An arginine on a strand of the target, bacterial NADH-quinone oxidoreductase, offers a binder two things at once: a charged tip for salt bridges and a long stem to pack against.

Target sequence: MEREEVKKRIAEKFGEKVKVAERSPRRIYVYAENDIWVDLADFVFNELDARFDTGAAVDDREGVEVMFFFPFDREHYYLTIKTFAKKPNPELDSISNIIPGAKWIEREIFEMYEVFFRNHPDLRPVLRADTRPKDFYPAKREVKDTHVPPRRRDDGDERADEVEGKPPAGQNP

Starting minibinder, 67 residues: NDLMKELKEKVKEAVKKKDIDILKVFKEEYGDSFSPEVALNFVFDDDLGLSEEEYEEIENKVEEIFQ

In silico complex, binder last:
Amino acid sequence: MEREEVKKRIAEKFGEKVKVAERSPRRIYVYAENDIWVDLADFVFNELDARFDTGAAVDDREGVEVMFFFPFDREHYYLTIKTFAKKPNPELDSISNIIPGAKWIEREIFEMYEVFFRNHPDLRPVLRADTRPKDFYPAKREVKDTHVPPRRRDDGDERADEVEGKPPAGQNP
Amino acid sequence: NDLMKELKEKVKEAVKKKDIDILKVFKEEYGDSFSPEVALNFVFDDDLGLSEEEYEEIENKVEEIFQ
């Protein structure tokens, strides 16, 4: 589907409930509030017949930005849908009942950023099992400690992990 | 947290100064937290007043840096 048609159909369906941003012909961003998130994902996947690739999240002090990517490979553009899960206790309606391919990335975002996905069919930590598809791995860039916010104790201890940056030594840890 | 917000402002400033190669330093420093999609999100999230052609050049440079 051509980029201008996708923009037109999204604007016709959602109107002012979404904000569409485009700076180049290769990328469309669609910003949505949480209450229409599932409806937007459903429309993109089922009505626009878009391919689901994967997602990402960006941790921020006020919440977690969640993004899902829908490439149109023949037309040479990406459609990205975005929403913001506000802290404390960020949560979002899962799209995995509509888009089964989102199941794993939602579990990963849940584990790494503590975003709770309501109605997810199997919301549990990913690190328990190594079952990621190979095509989910376009470049070998492992998420280090910077993607997992430190879990604080229930007693309200706000101690940061001060041993995080140990110096490189010629010895094993 | 504030670290990613600070990185976003540094990326936007680098773009305004046409010093995109500095993103190589950010890539090394932040690892997987600073993917090409995150980098482009920081560039496209706010209107920087650039032409469509200038945004396409930034996309090409980011793709080159992260390949």

That arginine is target R27. Binder L40 and F44, on helix 3, lie against it, while binder E59, on helix 4, pairs with its charge. All structures and binding effects here are computed, not measured, and may be mistaken.

Each variant is made from, and compared with, the best design so far, called the incumbent. Replaced residues always belong to the binder, and their contact partners to the target.

## Variant 1: N41→P

N41, on helix 3, hydrogen-bonds to target E65 and K82 and rests on M67. Proline is predicted to be deleterious. No reliable pose emerges, plausibly because proline disturbs the helix and has no polar side chain.

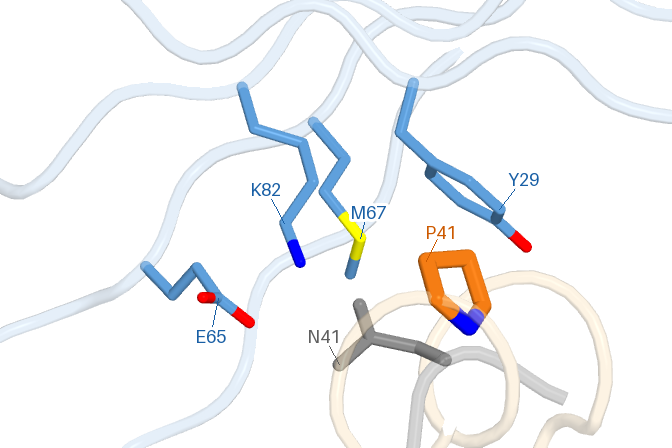
N41→P overlaid near target E65, M67 and K82, with the old side chain gray, the new one orange and target residues blue. Only one of the repeated predictions is pictured each time, with dashes for its possible hydrogen bonds; a bond that most other predictions lack is treated as absent in the text.

## Variant 2: D47→N

The loop residue D47 only grazes target R23. Removing its charge is predicted to be neutral, and the incumbent stays. Asparagine makes the same marginal contact, suggesting that this charge contributes little.

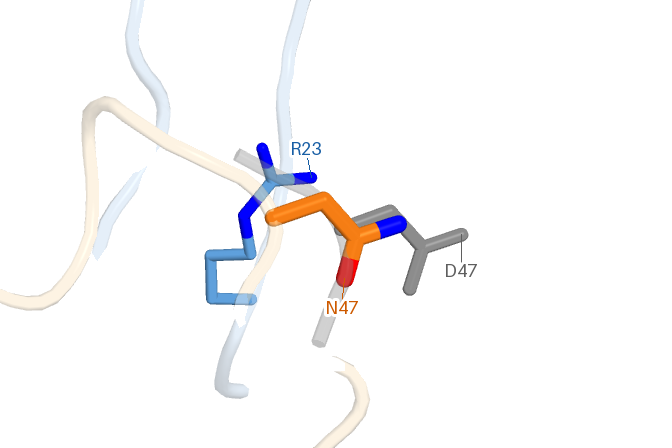
D47→N beside target R23.

## Variant 3: D32→L

D32 lies in a loop with no lasting target contact. Leucine brings no clear predicted change and is not kept. Although the pose shifts, the new side chain also finds no steady partner.

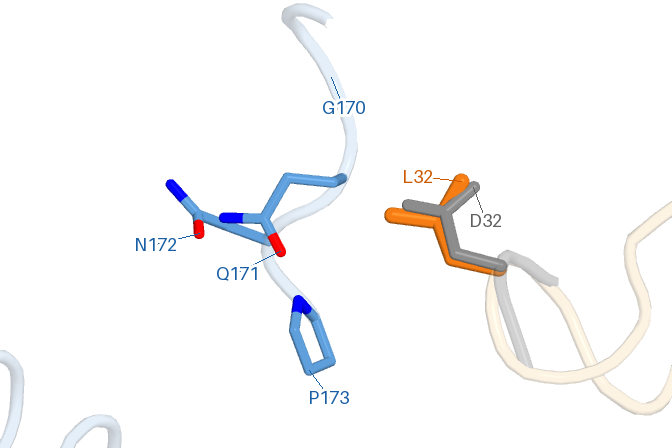
D32→L with target G170, Q171, N172 and P173.

## Variant 4: F44→Y

F44 nestles against target R23, R27 and Y29, with a backbone hydrogen bond to R23. The tyrosine variant is predicted to bind worse. It cannot be placed with confidence, perhaps because the site has no room or partner for an added hydroxyl.

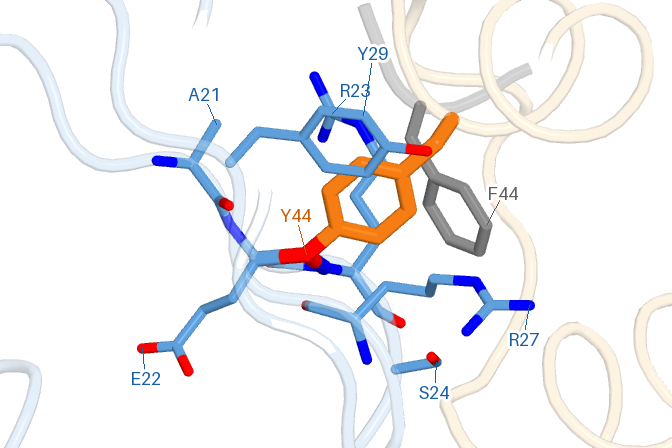
F44→Y among target R23, R27 and Y29.

## Variant 5: F44→I, Y55→D, E56→P, E63→M

Alongside F44, three helix 4 residues change: Y55 rests on target R23, E56 rests on P25, and E63 pairs with R26. The result is a predicted loss, with no dependable pose. Removing two rings, removing a charge and putting proline in a helix could each contribute.

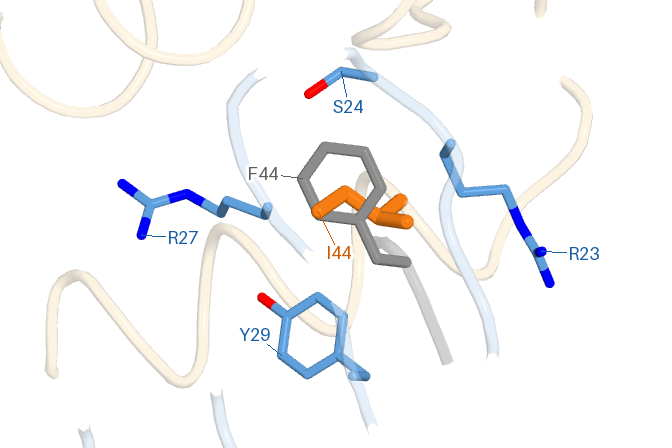
F44→I overlaid near target R23, R27 and Y29.

## Variant 6: N41→S

Serine replaces the asparagine that contacts target E65, M67 and K82. The predicted gain is large, and this variant becomes the incumbent. S41 keeps the M67 contact and the hydrogen bond to K82, but not the bond to E65. A smaller polar side chain probably lets helix 3 sit more comfortably on the target's strands, so fit may matter more than an extra hydrogen bond.

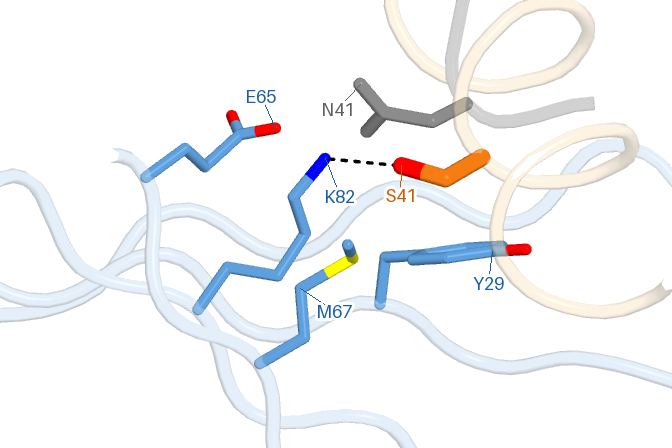
N41→S with target Y29, E65, M67 and K82.

## Variant 7: D46→T

D46, in the loop after helix 3, brushes target R23. With threonine, the design is predicted to bind more weakly. The pose shifts but the contact remains marginal, leaving the loss unexplained.

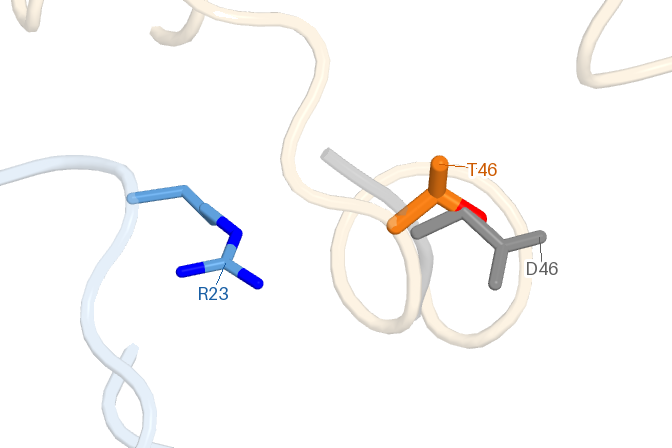
D46→T near target R23.

## Variant 8: N1→M, E37→L, D45→T, D46→E

Terminal N1 touches target D59, and D46 grazes R23. On helix 3, E37 pairs with target R27 and lies on F69, while D45 bonds to Y31 and K82 near the like-charged E65. Together, the replacements are predicted to be strongly deleterious.

In a shifted pose, M1 has no steady contact, L37 meets target F69 and Y78, T45 touches Y29 and hydrogen-bonds to K82, and E46 makes a backbone hydrogen bond to R23. Losing the salt bridges of E37 and D45 may outweigh these contacts.

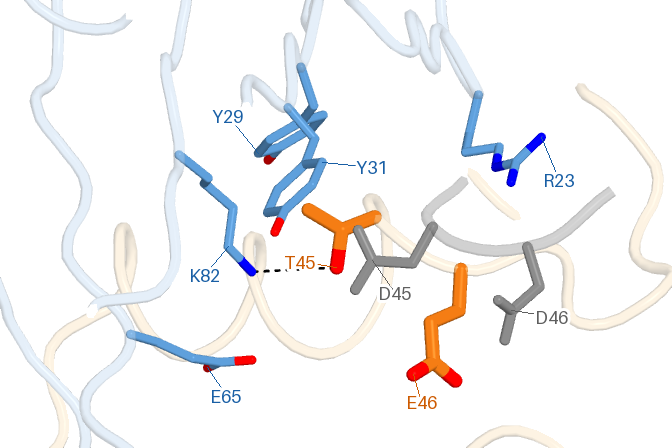
D45→T and D46→E with target R23, Y29, Y31 and K82.

## Variant 9: S33→P, S41→N, E56→Q, K61→Y

Loop residue S33 skims target Y113, S41 contacts M67 and K82, E56 lies on P25, and K61 of helix 4 has no steady partner. This combination is predicted to bind worse. N41 and Q56 keep the old contacts, while P33 and Y61 hold none. Undoing the serine replacement is a likely contributor, given variant 6.

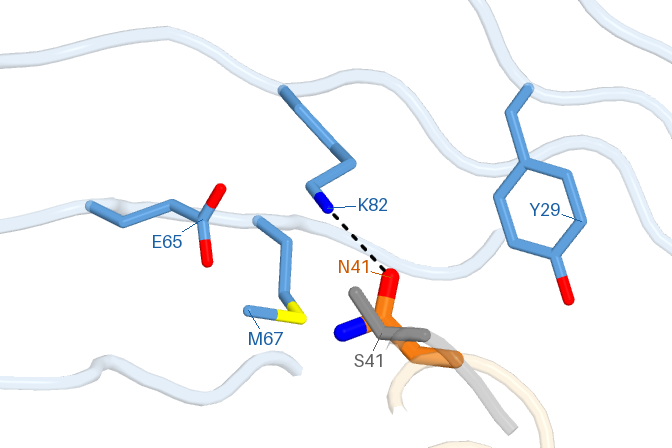
S41→N with target E65, M67 and K82.

## Variant 10: M4→K, E37→K, F44→W, D45→G

M4, in the N-terminal loop, rests on target V58. E37 and D45 pair with target R27 and K82, and F44 lies among R23, S24, R27 and Y29. A large predicted loss follows, and no pose is trustworthy. Charge reversal beside R27, an oversized ring and a helix-loosening glycine are all possible causes.

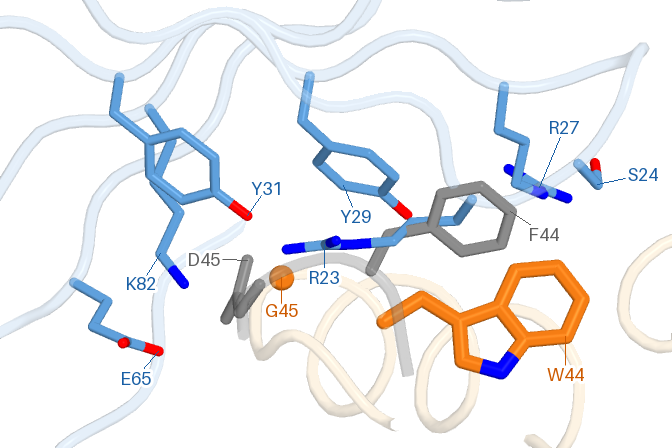
F44→W and D45→G near target R23, R27, Y29 and K82.

## Variant 11: N1→M, D2→N, S33→P, L40→F

N1 touches target D59, D2 pairs with R61, S33 skims Y113, and L40 leans on R27. The variant is predicted to bind better, and all four replacements pass into the new incumbent.

M1 and N2 only graze target D59, and P33 has no steady partner. F40 still covers target R27, and both F40 and S41 gain backbone hydrogen bonds to Y29. Binder K8 now pairs with target E65, although S41 leaves M67 and D45 loses its bond to Y31. A flat ring may suit the arginine, but no single replacement can be credited.

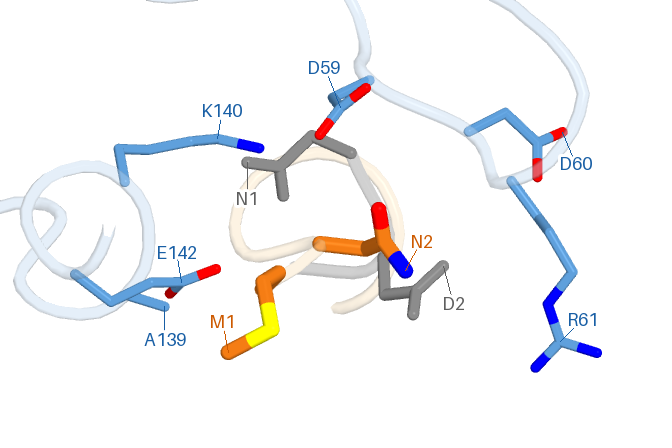
N1→M and D2→N near target D59, D60 and R61.

## Variant 12: F40→L, S41→Q, D46→T, E56→Q

F40 and S41 engage target R27, Y29 and K82, D46 grazes R23, and E56 now pairs with R26. The design is predicted to bind much more weakly. L40 stays on target R27, Q41 presses on Y29 and M67, Q56 lies on P25, and T46 loses contact. Both backbone bonds to Y29 disappear, possibly because glutamine is too long for position 41.

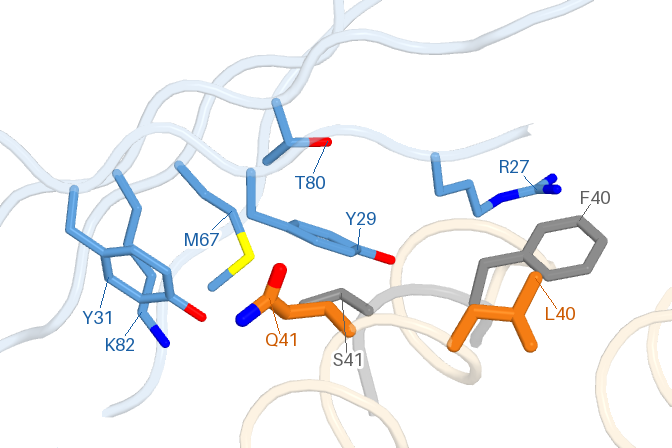
S41→Q and F40→L with target R27, Y29, M67 and K82.

## Variant 13: M4→P, K5→N, K8→R, S41→D

M4 rests on target V58, K5 and K8 of helix 1 pair with D60 and E65, and S41 bonds to Y29 and K82. The predicted loss is large.

The pose shifts, leaving P4 with only faint contacts. N5 bonds backbone to backbone with target D59, and R8 keeps the E65 salt bridge. D41 pairs with target K82 but sits near E65. That repulsion and the missing D60 salt bridge may both hurt.

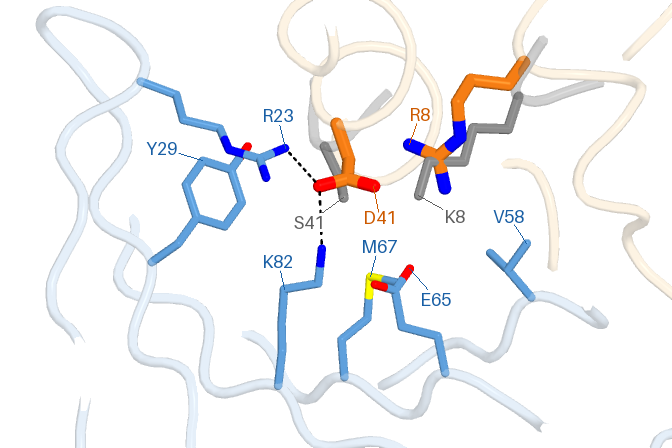
S41→D and K8→R near target E65, M67 and K82.

## Variant 14: D46→T

In the present incumbent, D46 still only brushes target R23. Threonine is again predicted to be deleterious. Its own contact is unchanged, but binder S41 and Y55 lose hydrogen bonds to target Y29 and R23. Aspartate may therefore act indirectly, by shaping the loop between helices 3 and 4.

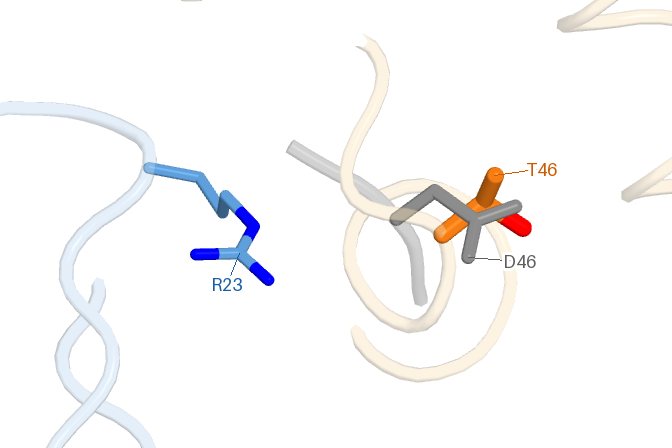
D46→T alongside target R23.

## Variant 15: E37→K, F40→M, D45→E, E63→K

E37 and E63 pair with target R27 and R26, F40 engages R27 and Y29, and D45 now skims R23 and Y31. This variant is predicted to bind far worse and finds no convincing pose. Two lysines facing arginines suggest repulsion, though the other replacements may contribute.

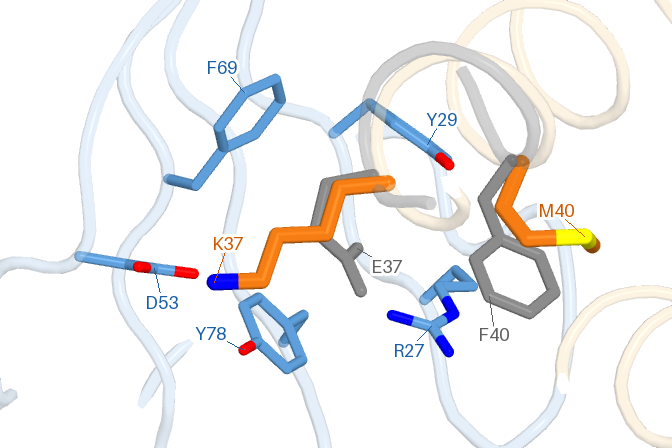
E37→K and F40→M overlaid near target R27, Y29, F69 and Y78.

## Variant 16: N2→R

N2 makes only passing contact with target D59. Arginine is predicted to be beneficial, and this variant becomes the incumbent. R2 forms a salt bridge with target D59 and lies against M112 and Y113. Binder L3 gains backbone hydrogen bonds to D59 and Y113, while M4 moves from V58 to D59. The long, positive side chain appears to anchor the terminal loop.

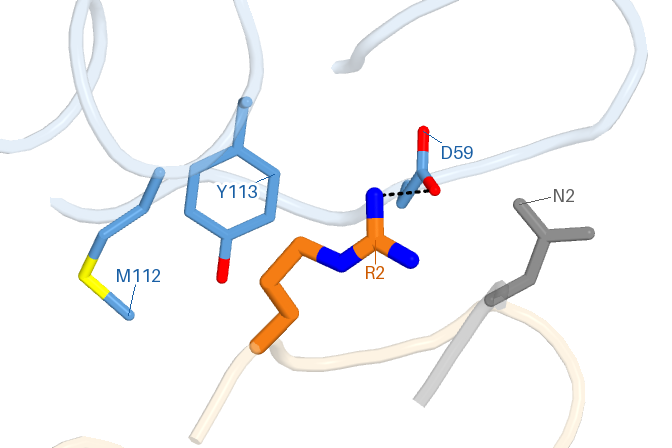
N2→R with target D59, M112 and Y113.

## Variant 17: M1→N, R2→D, A39→V, F40→L

M1 skims target M112 and Y113, which R2 touches while pairing with D59. On helix 3, A39 has no steady partner, and F40 engages target R27 and Y29. The outcome is a large predicted loss.

In a shifted pose, N1 touches target Y137, V39 remains free, and L40 keeps the contacts of F40. D2 hydrogen-bonds to target D59 and Y113 but places acid beside acid, and binder L3 loses its backbone bonds. Charge reversal is a plausible cause, although it is not tested alone.

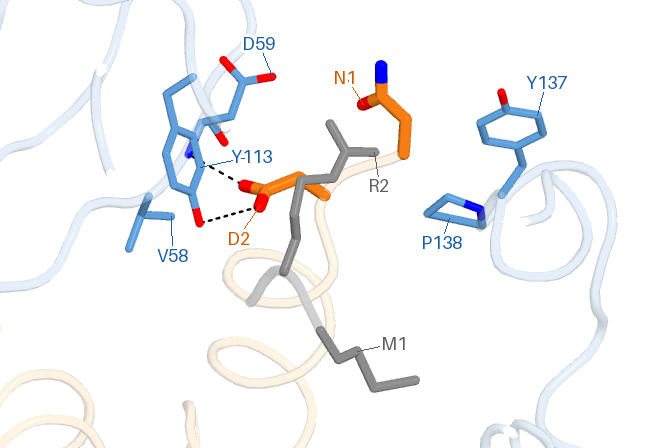
R2→D and M1→N near target D59, Y113 and Y137.

## What this target wants

Variant 16 is the best design overall and is predicted to bind far more tightly than the start. It carries N1→M, D2→R, S33→P, L40→F and N41→S, and its interface is modelled with confidence.

Final sequence: MRLMKELKEKVKEAVKKKDIDILKVFKEEYGDPFSPEVAFSFVFDDDLGLSEEEYEEIENKVEEIFQ

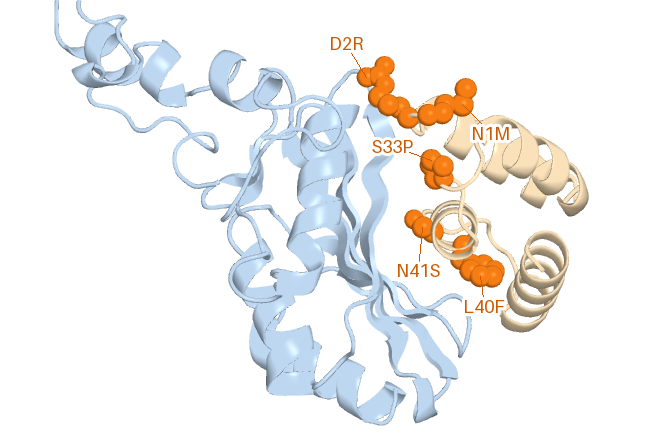
The final complex, with the target pale blue, the binder pale orange and side chains that differ from the start as orange spheres.

The predictions favor an interface built around binder helix 3. Position 41 does best with a small, uncharged hydrogen-bonding partner for target K82, namely serine. Phenylalanine suits position 44, against target R23, R27 and Y29, where even tyrosine is disfavored. It also fits position 40, though the evidence there comes only from combined replacements.

Around this core, the predictions favor complementary charges. Acids at binder positions 37, 59 and 63 meet target R26 and R27, and an acid at 45 meets K82. Basic residues at binder positions 2, 5 and 8 meet target D59, D60 and E65. Of these, only arginine at position 2 is supported by a single replacement.

The predictions argue against proline in the contacting helices, larger or acidic side chains at position 41, and reversal of the paired charges. They also favor keeping binder D46 over threonine, even though it scarcely reaches the target.